Reshaping a minibinder against a bacterial TIR-like domain

A tryptophan stands out in the binding site of this bacterial TIR-like domain-containing protein, on a helix near a short strand and its flanking loops. The binder is a 66-residue minibinder. Every structure here is computed, and each mutation's effect is judged from how a predicted interface scores, with nothing measured.

Target sequence: MATRSRVFSSVDYDNDKNYQNLLRAWNKNPEFEFTWNETSPSEAIDSRNADAIKATLSRMINEATHFLCIVGKSTAKSRWVDWEIRKAIELKKKLVGVKIDRDNTTPNALLNAGASWAMSFSQEAILKALKGV

Starting binder: QRVRVYGLDEDLVEAMARDDPDARAVLEAYRRAKAEGQADNFQFGPESTPAQQQALIQLLKKQLDQ

In the starting model, the binder's first strand pairs with the target's backbone at Ile45 and Ser47. Its third helix runs past target Tyr13 and Asp14 and ends against target Ile53 and Trp80. Mutations always refer to the binder, and each trial is compared with the working design, the best so far.

1. L8H+A51V scores far below the starting design. Binder Leu8, in the loop after the first strand, had a hydrogen bond to target Ser47 involving backbone, while Ala51 in the third helix only grazed target Asn21 and Arg24. The variant cannot be placed reliably on the target. A polar ring at 8 or a β-branched residue in the helix could be responsible.

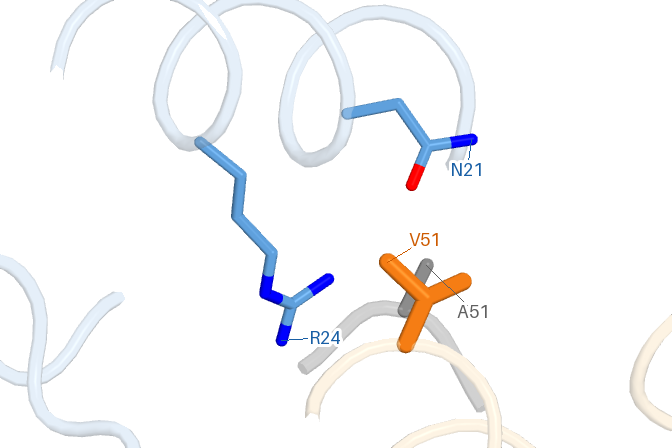
A51V is shown with target Asn21 and Arg24, with the old side chain gray, the new one orange and target residues blue. Throughout, dashed lines are the polar contacts of just the one model drawn; the discussion ignores those that don't recur across predictions.

2. R4H+Q58R+L64R is a much poorer predicted binder. Binder Arg4, in the first strand, paired with target Ile45, and Gln58, in the third helix, hydrogen-bonded to target Asp14. Further along that helix, Leu64 nestled among target Arg48, Asn49, Ala50, Ile53 and Trp80. No dependable pose emerges. Putting a charge in this largely nonpolar pocket is a plausible cause, though only one of three.

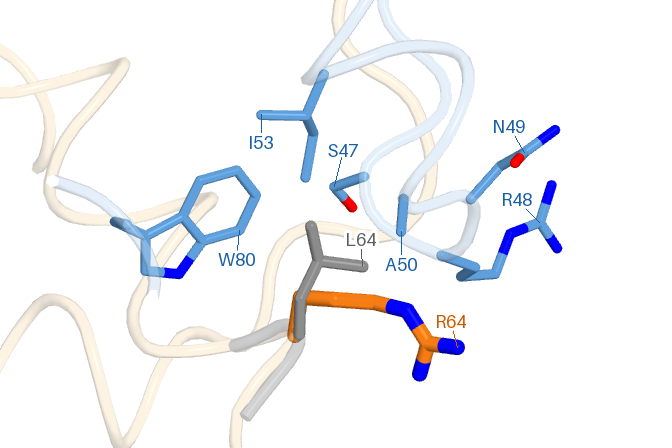
L64R appears with target residues Ser47 to Ala50, Ile53 and Trp80.

3. V3I+Q43E ranks better and becomes the working design. In the first strand, binder Ile3 rests on target Ile45 as valine did, offering one more carbon while keeping the branching that suits strands. Binder position 43, in the second strand, has no lasting target contact as either residue. Binder Gln53 stops packing against target Trp36, and the contacts do not explain the gain.

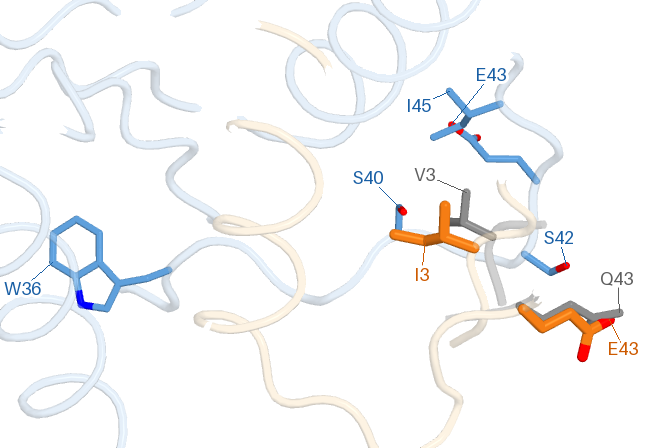
V3I and Q43E are drawn with target Trp36, Ser40, Ser42, Glu43 and Ile45.

4. G7Y+A55Y is predicted to be very harmful. Binder Tyr7 keeps the loop glycine's hydrogen bond to target Ser47 and adds packing on target Arg48. In the third helix, Tyr55 packs against and hydrogen-bonds to target Tyr13, which alanine only brushed. However, binder Tyr6 loses one of its bonds to target Ser47, and the third helix slips off target Leu57 and Met60. The two rings may disturb the fit around them.

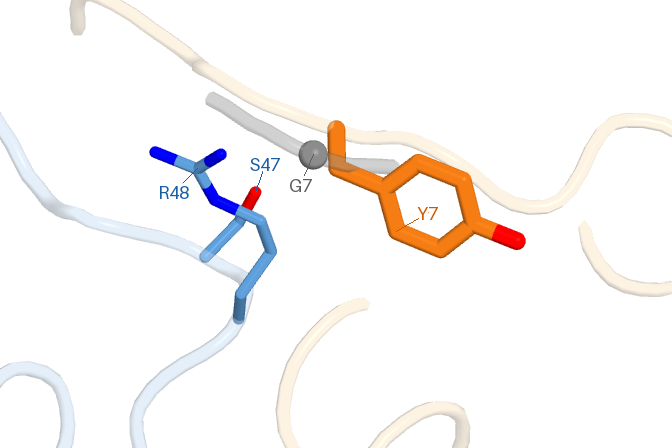
G7Y is shown with target Ser47 and Arg48.

5. Q58L+L64G scores below the working design, and the binder adopts a different pose. Binder Leu58 lies against target Glu38, having left Tyr13 and Asp14, and its side chain cannot replace glutamine's hydrogen bond. Gly64 has no side chain to offer target Ala50, Ile53 and Trp80, and merely skims target Ser47. Losing both third-helix anchors probably lets the binder shift.

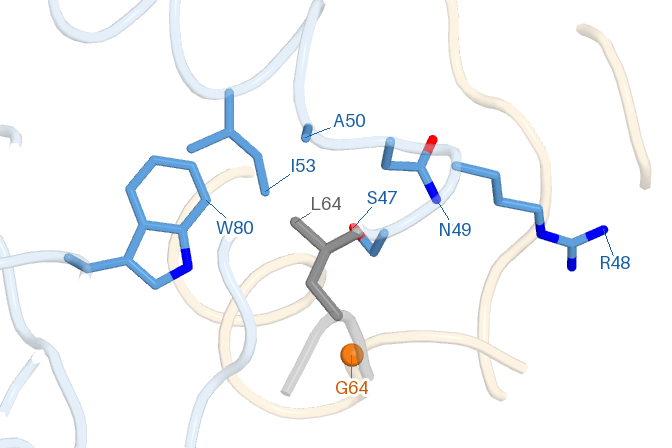
L64G is drawn with target residues Ser47 to Ala50, Ile53 and Trp80.

6. Q1I+Q58L ranks far worse, with no trustworthy placement. Binder Gln1, at the N-terminus, had only faint contact with the target loop from Thr39 to Pro41. Suspicion therefore falls more on leucine at 58, which again removes the hydrogen-bonding partner of target Asp14, although it is never tested alone.

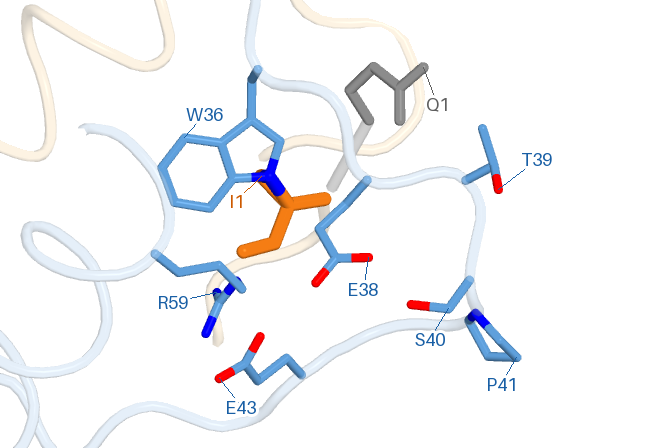
Q1I appears with target Trp36, Glu38, Thr39, Ser40, Pro41, Glu43 and Arg59.

7. R2K+R4S+K62V is a poorer predicted binder. Just before the first strand, binder Lys2 stays as marginal to target Pro41, Ser42 and Glu43 as arginine was. Binder Ser4 keeps the strand pairing with target Ile45 and pairs with target Glu43 too. The clearest loss is in the third helix, where Val62 cannot form lysine's salt bridge to target Asp14, and this may account for the decline.

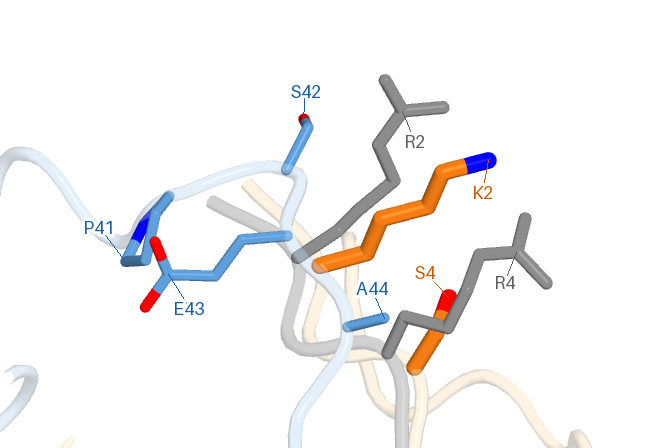
R4S and R2K are shown with target Pro41, Ser42, Glu43 and Ala44.

8. R2H+K61M scores far below the working design. Binder His2 remains on the fringe of the target loop. In the third helix, Met61 preserves lysine's packing on target Leu57 and Trp80 but gives up the salt bridge to target Glu84, and new packing elsewhere does not compensate. This spot seems to suit both parts of lysine, its nonpolar stem and its charged tip.

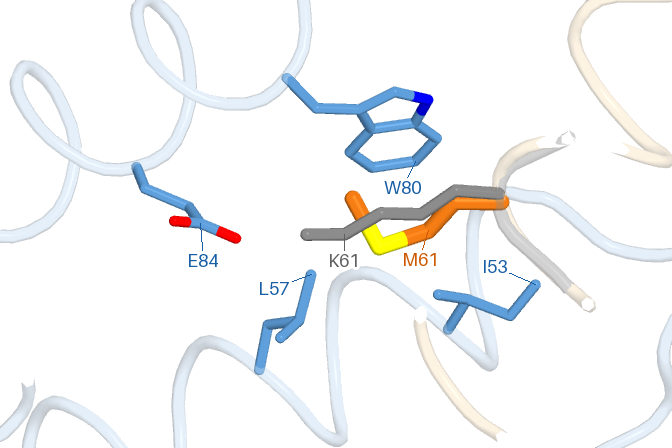
K61M is drawn with target Ile53, Leu57, Trp80 and Glu84.

9. D22E+Q63R is predicted to be harmless but brings no real gain, so it is not kept. Binder residue 22, in the second helix, keeps its charge and goes from grazing target Tyr13 and Lys17 to grazing only Tyr13. In the third helix, Arg63 leans on target Ser47, which glutamine scarcely reached in this model. Both positions appear to have room for a longer polar side chain.

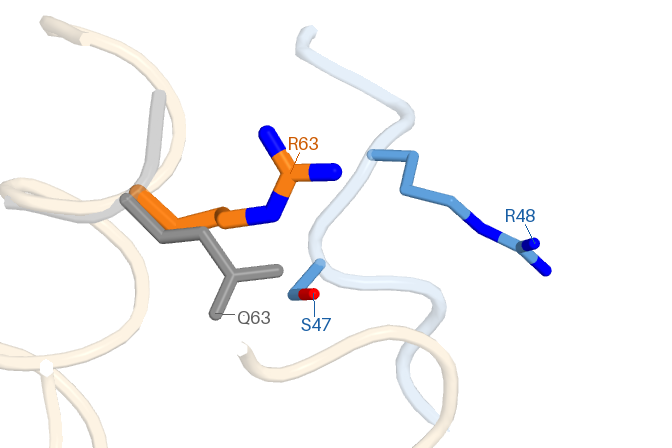
Q63R appears with target Ser47 and Arg48.

10. Q54E+K62R+D65L, all in the third helix, ranks far worse. Binder Glu54 turns glutamine's packing on target Arg24 into a salt bridge and also meets target Tyr13 and Gln20, while Arg62 retains the bridge to target Asp14. Leu65 packs on target Trp80 but loses aspartate's hydrogen bond to it. That polar contact may matter more than the additions.

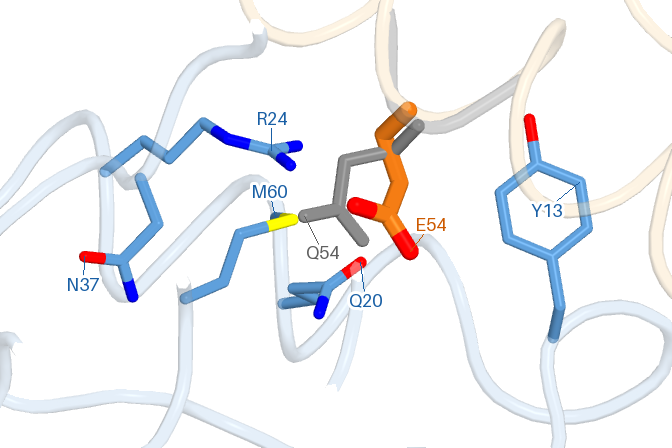
Q54E is shown with target Tyr13, Gln20, Arg24, Asn37 and Met60.

11. A51K+D65Y is a much poorer predicted binder. Both sit in the third helix, where binder Lys51 presses on target Asn21 and Arg24, which alanine hardly reached, and so brings two positive groups near each other. Tyr65 lies against target Arg79 and Trp80 without aspartate's hydrogen bond. As with leucine, packing at 65 seems a poor trade, though Lys51 may share the blame.

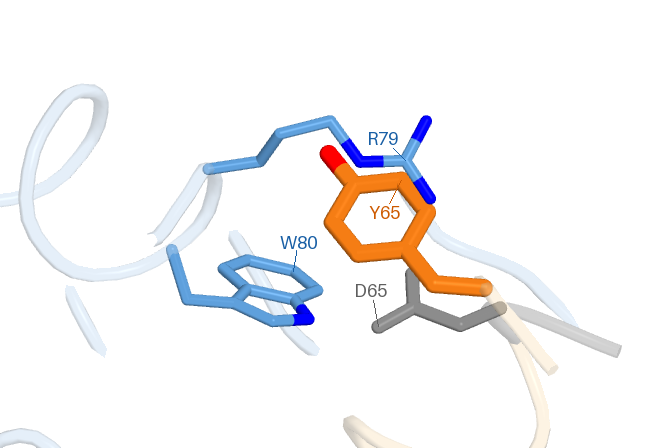
D65Y is drawn with target Arg79 and Trp80.

12. L8F+M16I is predicted to be very harmful. Binder Phe8, like leucine in this model, only brushes target Ser47, so its ring gains nothing. In the first helix, Ile16 loses methionine's packing on target Tyr13. The shorter, branched side chain may not reach, or either mutation may unsettle the binder's own fold.

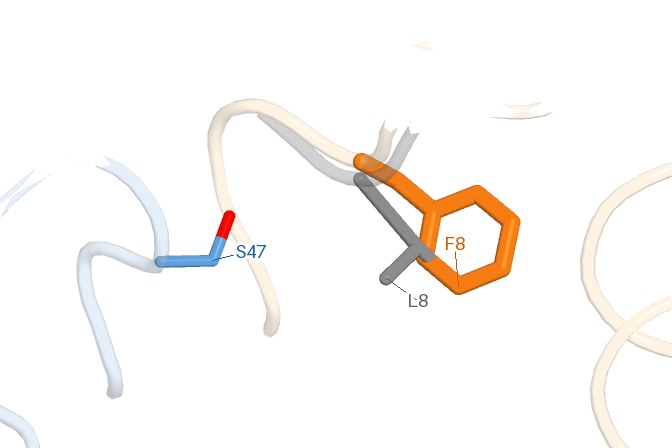
L8F appears with target Ser47.

13. Q53A+A55K+Q58E, another third-helix set, scores far below the working design. Binder Ala53 settles against target Ser40, which glutamine only skimmed. Lys55 packs on target Tyr13 and hydrogen-bonds to target Asn21, but sits close to the like-charged target Arg24. Glu58 stays on target Tyr13 yet loses the hydrogen bond to target Asp14, now a fellow acid. Repulsion at either spot could explain the result.

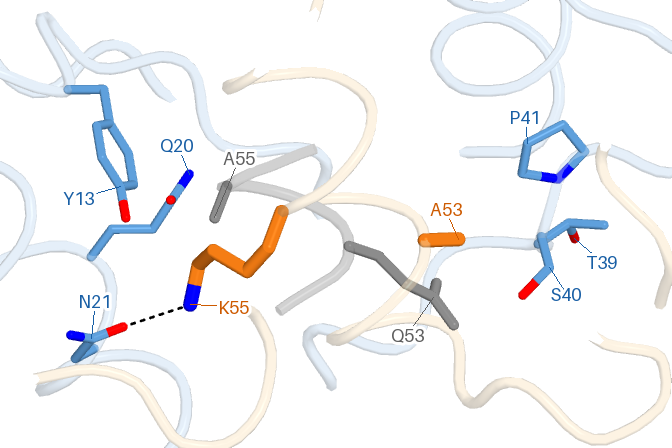
Q53A and A55K are shown with target Tyr13, Gln20, Asn21, Thr39, Ser40 and Pro41.

14. Q58N+L60A is predicted to be helpful, and both third-helix mutations are carried forward. Binder Asn58 keeps the packing on target Tyr13 and the hydrogen bond to target Asp14 with a shorter amide. Ala60 lets go of target Ile45 but still meets target Ser47 and Ile53. Elsewhere, binder residues 1, 3 and 53 gain contacts with target Ser40, Ala44 and Pro41, respectively. Trimming the side chains may let the binder seat more closely.

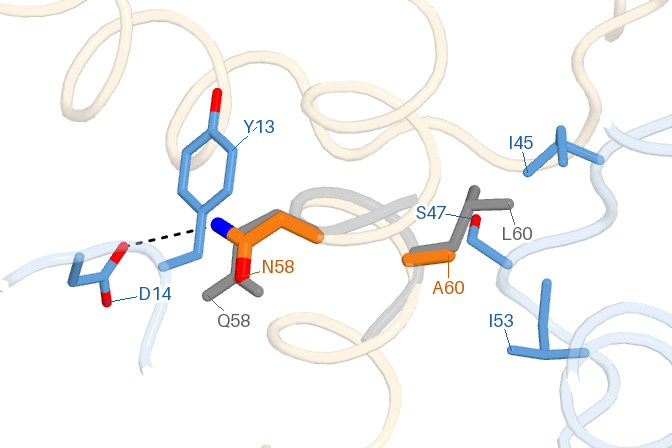
L60A and Q58N are drawn with target Tyr13, Asp14, Ile45, Ser47 and Ile53.

15. R4V+L8V+L64I ranks better and becomes the working design. Binder Val4, a good strand former, keeps the backbone pairing with target Glu43 and Ile45 without arginine's packing on target Ala44. Val8 touches the target loop only lightly. Ile64 holds on to target Arg48, Ala50, Ile53 and Trp80, exchanging Ser47 for Asn49, and binder Gln63 gains a hydrogen bond to the backbone of target Ser47. A steadier strand or a better pocket fit could be at work.

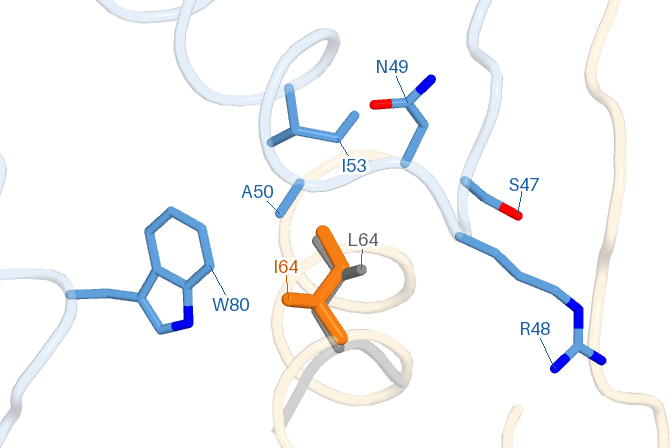
L64I appears with target residues Ser47 to Ala50, Ile53 and Trp80.

16. D22Q+I64N scores far below the working design and yields no reliable pose. Binder Asp22 had formed a salt bridge with target Lys17, which neutral glutamine cannot make. Asn64 puts a polar amide where isoleucine lay against target Ala50, Ile53 and Trp80. Together with the arginine and glycine variants, this suggests that position 64 needs nonpolar bulk.

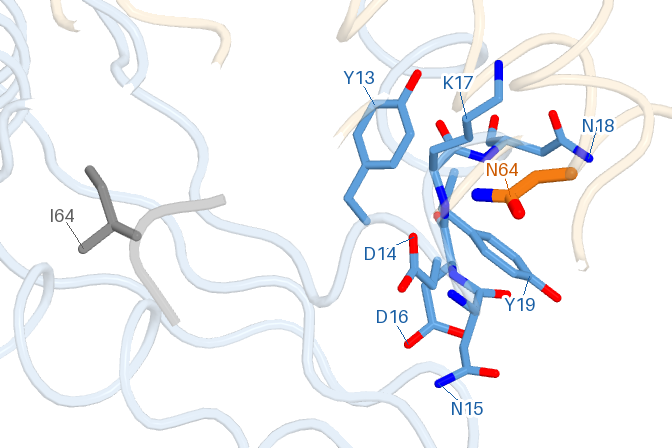
I64N is shown with target residues Tyr13 to Tyr19, with the variant laid onto the earlier design's pose.

The best design comes from trial 15 and carries V3I+R4V+L8V+Q43E+Q58N+L60A+L64I. It ranks far better than the start, and its interface is predicted with confidence.

Final binder: QRIVVYGVDEDLVEAMARDDPDARAVLEAYRRAKAEGQADNFEFGPESTPAQQQALINLAKKQIDQ

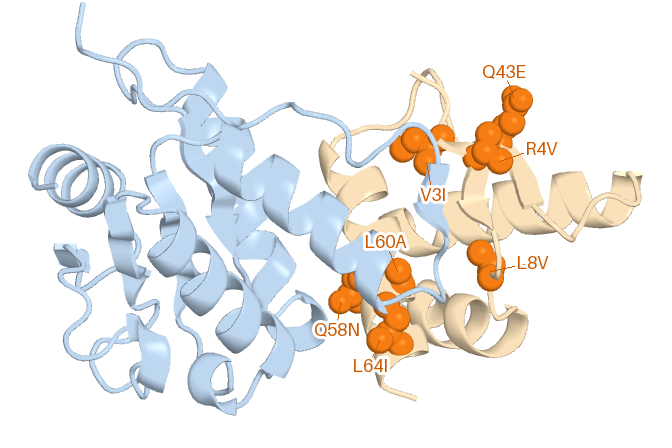
The whole final complex is shown with the target pale blue, the binder pale orange and the side chains that differ from the start as orange spheres.

Because every trial combines mutations, the lessons for single positions remain inferences. The predictions favor a binder strand that pairs through its backbone with target Glu43, Ile45 and Ser47, with β-branched residues at 3 and 4, glycine at 7 and a modest aliphatic residue at 8. On the third helix, they favor isoleucine or leucine at 64 against target Ala50, Ile53 and Trp80, with a small residue at 60.

Around this core, the models prefer matched polar partners: a neutral amide at binder 58 and lysine at 62 for target Asp14, lysine at 61 for target Glu84, aspartate at 65 for target Trp80, and acids at 20 and 22 near target Lys17. They disfavor rings at 7 and 8, larger residues at 51 and 55, a polar or absent side chain at 64, and trading a hydrogen bond or salt bridge for nonpolar packing.